# Editing a nanobody against Immunity protein 27

The target is Immunity protein 27 from Bacteroidota, shown here as what may be a single domain.

Target sequence: MEKEIIGKWIFKNGEVIPDSNCFLIKSMIKNDLKEIKVSEDGWIKQYEDKNGIIWELTYPESHLQGGGPPKLRQIK

Starting nanobody: QVQLQESGGGLVQPGGSLRLSCAASGSVYGIIQPGWYRQTPGNQRELVATILSDGSTYYADSLKGRFTISRENAENTVYLQMNSLKPEDTAIYYCKYKLFSKPDFLKDYWGQGTQVTVSS

Computed backbone of the complex, before any changes:
């Protein structure tokens, strides 16, 4: 069972694109997870999966350049 | 809800110079990659130059040395300085901004394009 999924931007053929982990995180949020909590500023969200596992969505690099790739981490 | 305003295109003689600018307005949080592309009739849109959030630049190989991309972060504006222009540089030039978006992570916005014509 993965404890965290860390997205990254990659540079390919002159374009910044999301990596495969970014797509996995988006797919999990859309199809597998249910949002249960959102922080006051909207930058931290918590989700629950079908097994009761709690996941936290953050953007660890967002303060550096005004936005960054997502990170989804199991917290309970 | 990002709007891009382009300016600086026009008619110029070979050997001349133009400076294109593209200002982004609206919800412009998280500008990841502004850049310039160009398109001639019957061809696909091609990358000219782009500047990354860390300030590094990338140019199409055939254009390096004649064109310079820069950005002004305080005004969310990107520039393309085009020197030593040739008739082959005649095209519609488009700016593109790639922005962070929480729902989609990355989202592209395009300008309307500005015509650059280099003719004797």
């Amino acid at each position: 069972m993965e404890k965290e999924i860390i997205g990254k931007w990659i540079f390919k053929n002159g374009e910044v694109i999301p990596d495969s982990n970014c797509f996995l995180i988006k797919s999990m949020i859309k199809n597998d997870l249910k949002e249960i909590k959102v922080s006051e500023d909207g930058w931290i969200k918590q989700y629950e999966d079908k097994n009761g596992i709690i996941w936290e969505l953050t953007y660890p690099e967002s303060h550096l350049q005004g936005g960054g790739p997502p990170k989804l981490r199991q917290i309970k | 809800q990002v709007q891009l305003q382009e300016s600086g295109g026009g008619l110029v003689q070979p050997g001349g110079s133009l400076r294109l600018s593209c200002a982004a307005s609206g919800s412009v949080y998280g500008i990841i990659q502004p850049g310039w592309y160009r398109q001639t009739p019957g061809n696909q849109r091609e990358l000219v130059a782009t500047i990354l959030s860390d300030g590094s630049t990338y140019y199409a190989d055939s254009l390096k040395g004649r064109f310079t991309i820069s950005r002004e972060n305080a005004e969310n504006t990107v520039y393309l300085q085009m020197n030593s222009l040739k008739p082959e540089d005649t095209a519609i030039y488009y700016c593109k901004y790639k922005l962070f978006s929480k729902p989609d992570f990355l989202k592209d916005y395009w300008g309307q394009g500005t015509q650059v014509t280099v003719s004797s």

The site combines a strand segment around the target's F11, E15 and V16, an aromatic patch formed by W9, W43 and Y59, a helix carrying C22 and K26, and the glycine-rich stretch from L64 to G68. All edits are to the nanobody, which is numbered sequentially rather than by an antibody scheme. Every structure and binding effect here, however believable, is computed rather than measured.

## I32L/F100Y/D104P

With I32L/F100Y/D104P, the model finds binding much less likely than for the starting design. Originally, CDR1's I32 touches target V16, while in CDR3, F100 lies against W43, Y59, G67 and G68, and D104 forms a salt bridge with K26. Proline cannot keep that bridge, but the variant has no reliable placement, so its contacts cannot be read.

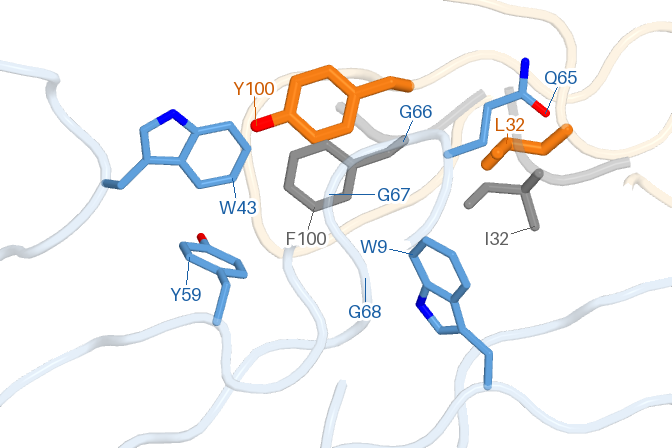
F100Y and I32L near target W43, Y59 and G66, with old side chains gray, new ones orange and target residues blue. Throughout, dashed lines are the polar contacts of just the one model drawn; the discussion ignores those that don't recur across predictions.

## Y29F/K96L/F105Y

Y29F/K96L/F105Y is also far less likely to bind, by the model. Y29 in CDR1 starts against target W43 and G66. In CDR3, leucine removes the charge that pairs K96 with target E15, and tyrosine adds a hydroxyl where F105 nestles among W9, C22, K26, Y59 and P70. Either could be costly, though no dependable complex emerges to check.

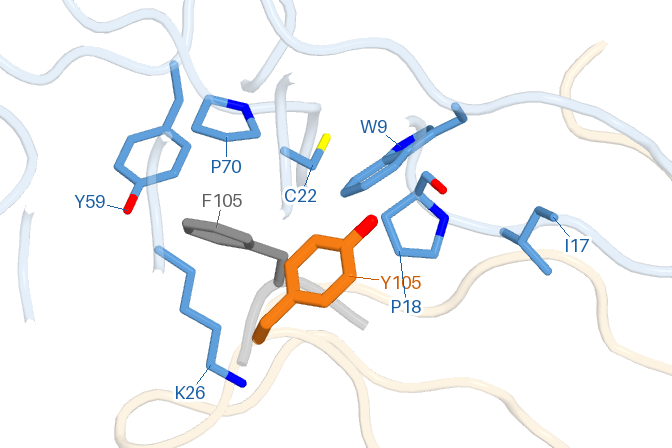
F105Y, overlaid on the earlier pose, among target W9, C22, K26, Y59 and P70.

## F100W/F105Y

Predicted binding becomes much less likely with F100W/F105Y. Both edits enlarge CDR3 rings that flank target Y59 and add a polar group to each. The model again cannot place the nanobody with confidence, and the starting design remains the running best.

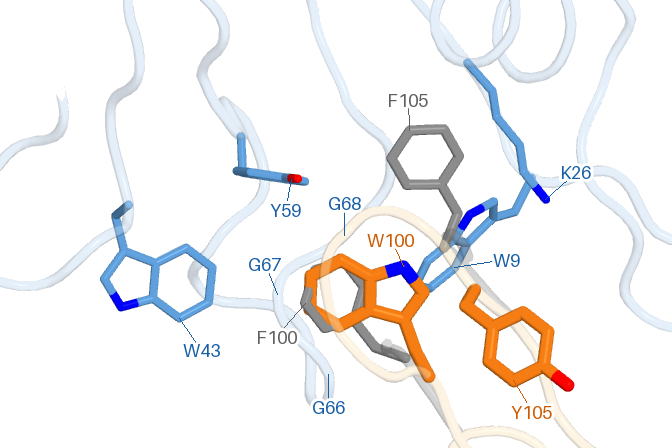
F100W and F105Y beside target W9, K26, W43 and Y59.

## G30N/I32V/F105W

G30N/I32V/F105W makes binding much more likely, by the model, and becomes the running best. In CDR1, G30 only grazed the target, whereas N30 hydrogen-bonds to the backbone of S62, L64 and G66. V32 keeps V16 and adds G66.

W105 retains the phenylalanine's neighbors, reaches I25 and hydrogen-bonds to Y59. Tryptophan's broad ring and NH donor plausibly suit this pocket, although the three edits share the credit.

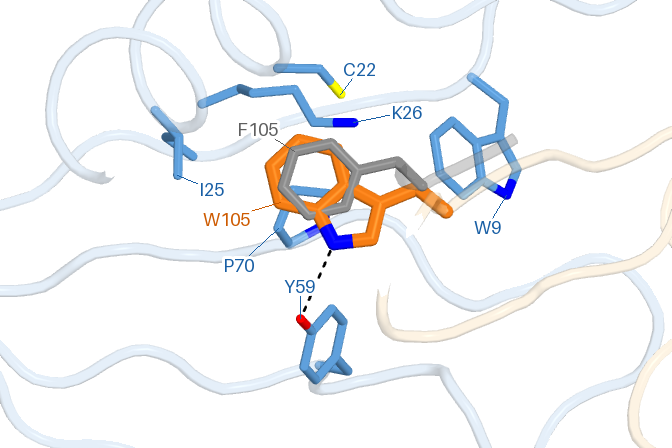
F105W among target W9, C22, I25, K26, Y59 and P70.

## S53F/K102P

The model rates S53F/K102P more likely to bind, so both edits are carried forward. In CDR2, S53 hardly met target Q65 and G66. F53 lies against W9, V16 and L64 and forms a backbone hydrogen bond with Q65. P102 gives up the lysine's contacts with G42 and W43, merely brushing Y59. The added nonpolar packing may outweigh that loss, and proline may also stiffen CDR3.

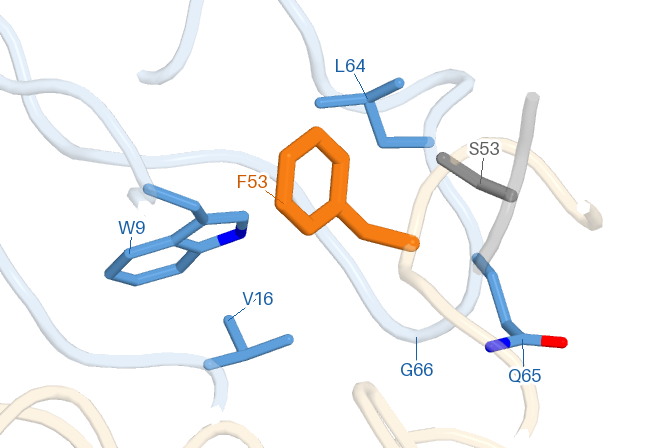
S53F near target W9, V16, L64 and Q65.

## Y58L/P103D

Y58L/P103D leaves the nanobody much less likely to bind in the prediction. L58 in CDR2 still touches target F11, and D103, like the proline, only skims K26. Elsewhere, F53 loses L64 and its hydrogen bond to Q65. Leucine may be a poorer partner for F11 than an aromatic ring, but the edited positions' contacts explain little.

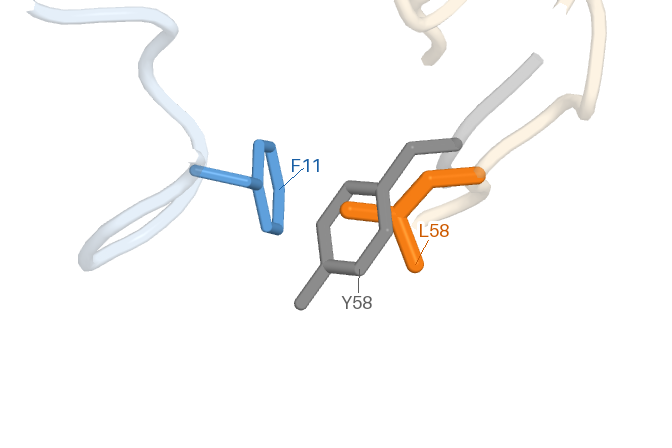
Y58L next to target F11.

## D54S/S56L/P103S

D54S/S56L/P103S is more likely to bind, by the model, and takes over as the running best. CDR2 positions 54 and 56 have no lasting target contact before or after, and S103 loses the proline's faint touch on K26. Direct contacts therefore don't explain the gain. The interface does shift: N30 meets target W43, and F53 trades W9 for packing on Q65.

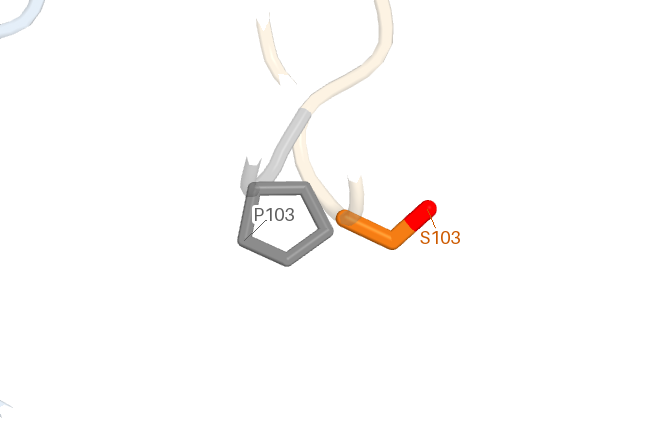
P103S, with the old binder overlaid on the new pose and no target residue near enough to draw.

## F53S/P102K/W105F

Restoring the starting residues with F53S/P102K/W105F makes binding far less likely in the model. S53 keeps target Q65 but loses L64 and G66. F105 stays in the pocket without the hydrogen bond to Y59. K102 preserves the contacts that proline now makes with G42, W43 and Y59, and adds a hydrogen bond to D41's backbone. That points toward the edits at 53 and 105 as the likelier costs.

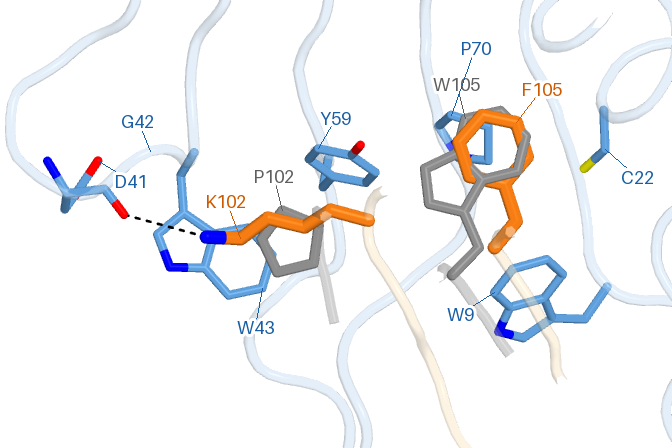
W105F and P102K near target W9, C22, D41, W43 and Y59.

## N30G/F53S/P102I

For N30G/F53S/P102I, the predicted chance of binding falls. Glycine gives up N30's contact with target W43, and S53 again touches only Q65. I102 covers G42, W43 and Y59 as proline does, but without the backbone hydrogen bond to Y59. Each edit removes something, so the cause is ambiguous.

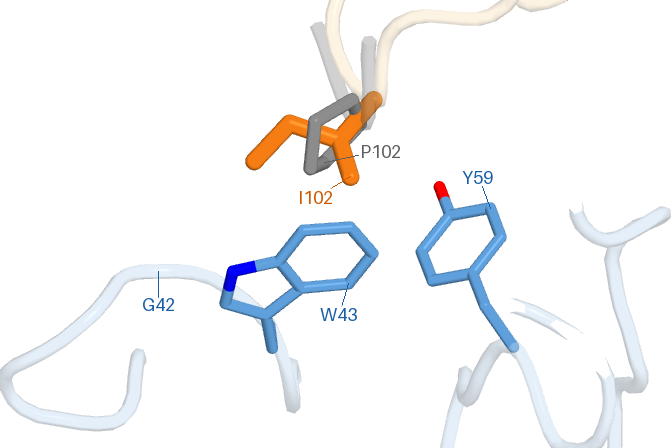
P102I against target G42, W43 and Y59.

## L52I/F53L/L106V

L52I/F53L/L106V is much less likely to bind, according to the model. I52 keeps target F11, while L53 holds L64 and Q65 but loses G66. In CDR3, L106 spans W9, V16 and I17, whereas the shorter valine reaches only W9. These conservative swaps seem to leave nonpolar surface uncovered.

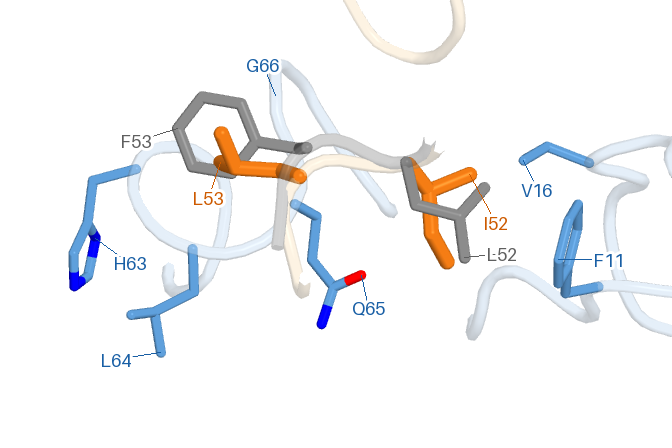
F53L and L52I near target F11, L64, Q65 and G66.

## F53L/Y58M/F100T

The model considers F53L/Y58M/F100T less likely to bind. L53 again misses target G66, and M58 keeps the tyrosine's contacts with F11 and G14. The clearest change is at 100: phenylalanine bridges W9, W43, Y59, G67 and G68, but threonine retains only W9 and G67. A small polar side chain probably cannot span this aromatic patch.

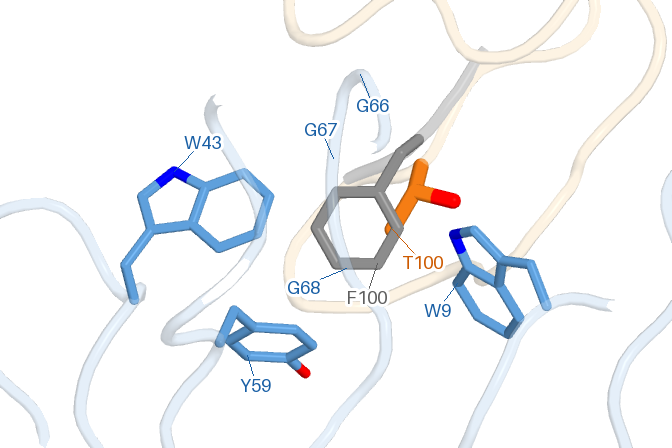
F100T among target W9, W43, Y59 and G67.

## V32H/Q33L

With V32H/Q33L in CDR1, computed binding is far less likely. H32 touches target G66 but no longer V16. Q33 hydrogen-bonds to the backbone of G14 and V16, which leucine's side chain cannot do, although it stays against E15 and V16 and adds F11. Covering backbone polar groups without pairing them is a plausible penalty.

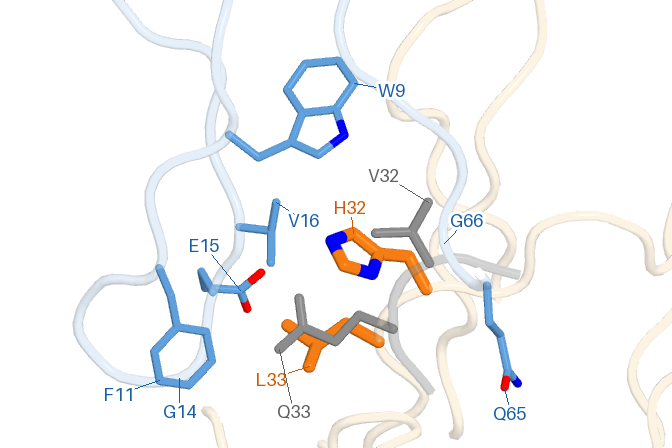
Q33L and V32H near target F11, G14, E15, V16 and G66.

## N30R/F53L/F100I

N30R/F53L/F100I sharply lowers the modelled likelihood of binding. R30 keeps target W43 and adds G67, without forming a salt bridge. L53 now touches only G66. I100 holds W9, W43 and Y59 but loses G67 and G68. Flat rings may fit against this glycine-rich stretch better than branched side chains.

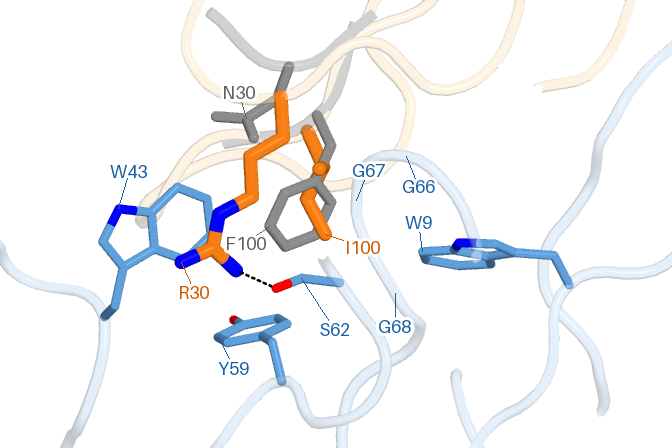
F100I and N30R near target W9, W43, Y59 and G67.

## N30D/L52F

By the model, N30D/L52F is less likely to bind. D30 keeps target W43 and gains G67, but brings a negative charge with no evident partner. F52 leaves F11 for V16 and Q65, and the nanobody's L106 loses V16. The larger ring may be displacing useful packing.

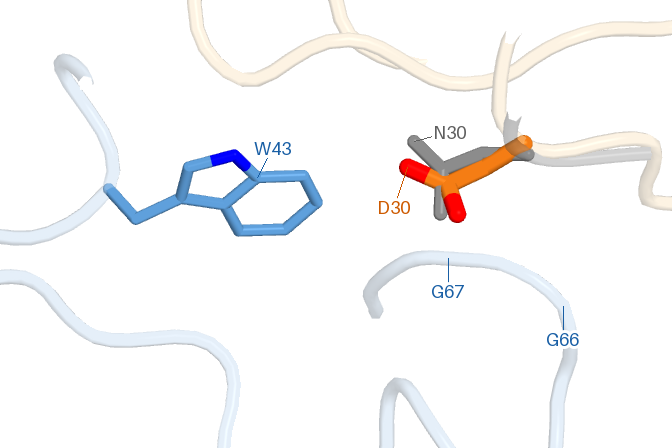
N30D beside target W43, G66 and G67.

## Y58S/P102L/D104N

Binding looks much less likely to the model after Y58S/P102L/D104N. Serine removes the ring that rests on target F11 and G14, and leucine frees the backbone where P102 meets G42, W43 and Y59. D104 only brushes K26 in the running best. The variant yields no trustworthy pose, so its new contacts are unknown.

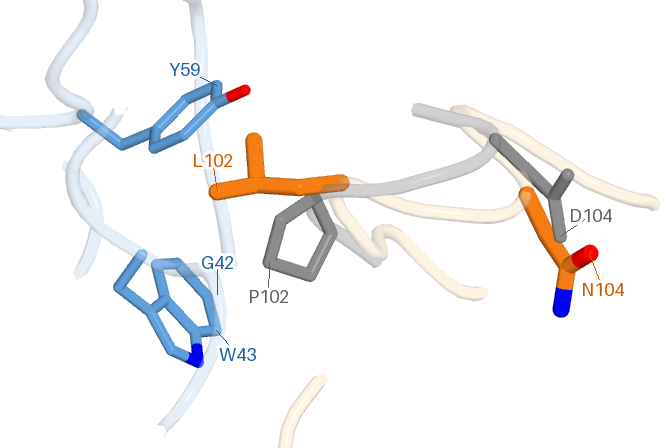
P102L and D104N, overlaid on the earlier pose, near target G42, W43 and Y59.

## F100I/D104G

F100I/D104G is predicted to be far less likely to bind. I100 keeps target W9, Y59 and G67 but loses W43 and G68. G104 gains a backbone hydrogen bond to Y59, while P102 stops packing against G42 and Y59. A smaller side chain and a more flexible backbone may together unsettle CDR3.

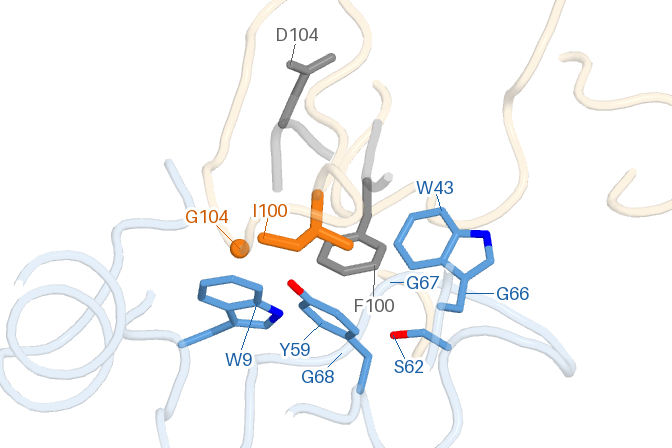
F100I and D104G near target W9, W43, Y59 and G67.

## What this target wants

The overall best carries G30N/I32V/S53F/D54S/S56L/K102P/P103S/F105W. By the model, it is much more likely to bind than the start, and its interface is confidently placed.

Final sequence: QVQLQESGGGLVQPGGSLRLSCAASGSVYNIVQPGWYRQTPGNQRELVATILFSGLTYYADSLKGRFTISRENAENTVYLQMNSLKPEDTAIYYCKYKLFSPSDWLKDYWGQGTQVTVSS

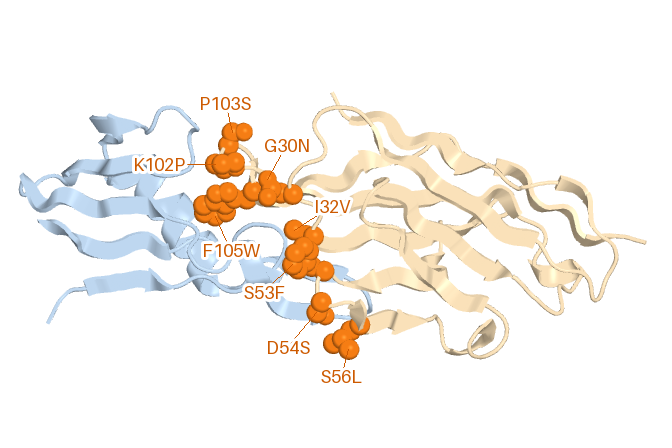
The final complex, with the target pale blue, the nanobody pale orange and side chains that differ from the start as orange spheres.

Because edits always come in groups, no single position's effect is isolated. Still, the predictions favor rings at three nanobody positions: F100 across the target's W9, W43, Y59 and adjoining glycines, W105 between the C22–K26 helix and Y59, and F53 against L64 through G66. Around them, they favor nonpolar packing from V32, L52, P102 and L106, with Y58 on target F11 and neutral N30 beside W43.

The strand edge appears to need polar partners. The nanobody's Q33 bonds to the backbone of G14 and V16, while framework Y37 and CDR3's K96 and K98 engage target E15.

The predictions argue against shrinking the rings at 53 and 100, shortening L106, or putting leucine in place of Q33 or K96. Extra bulk is no general remedy either, since the variants with tyrosine or tryptophan at 100, or phenylalanine at 52, are all computed to be less likely to bind.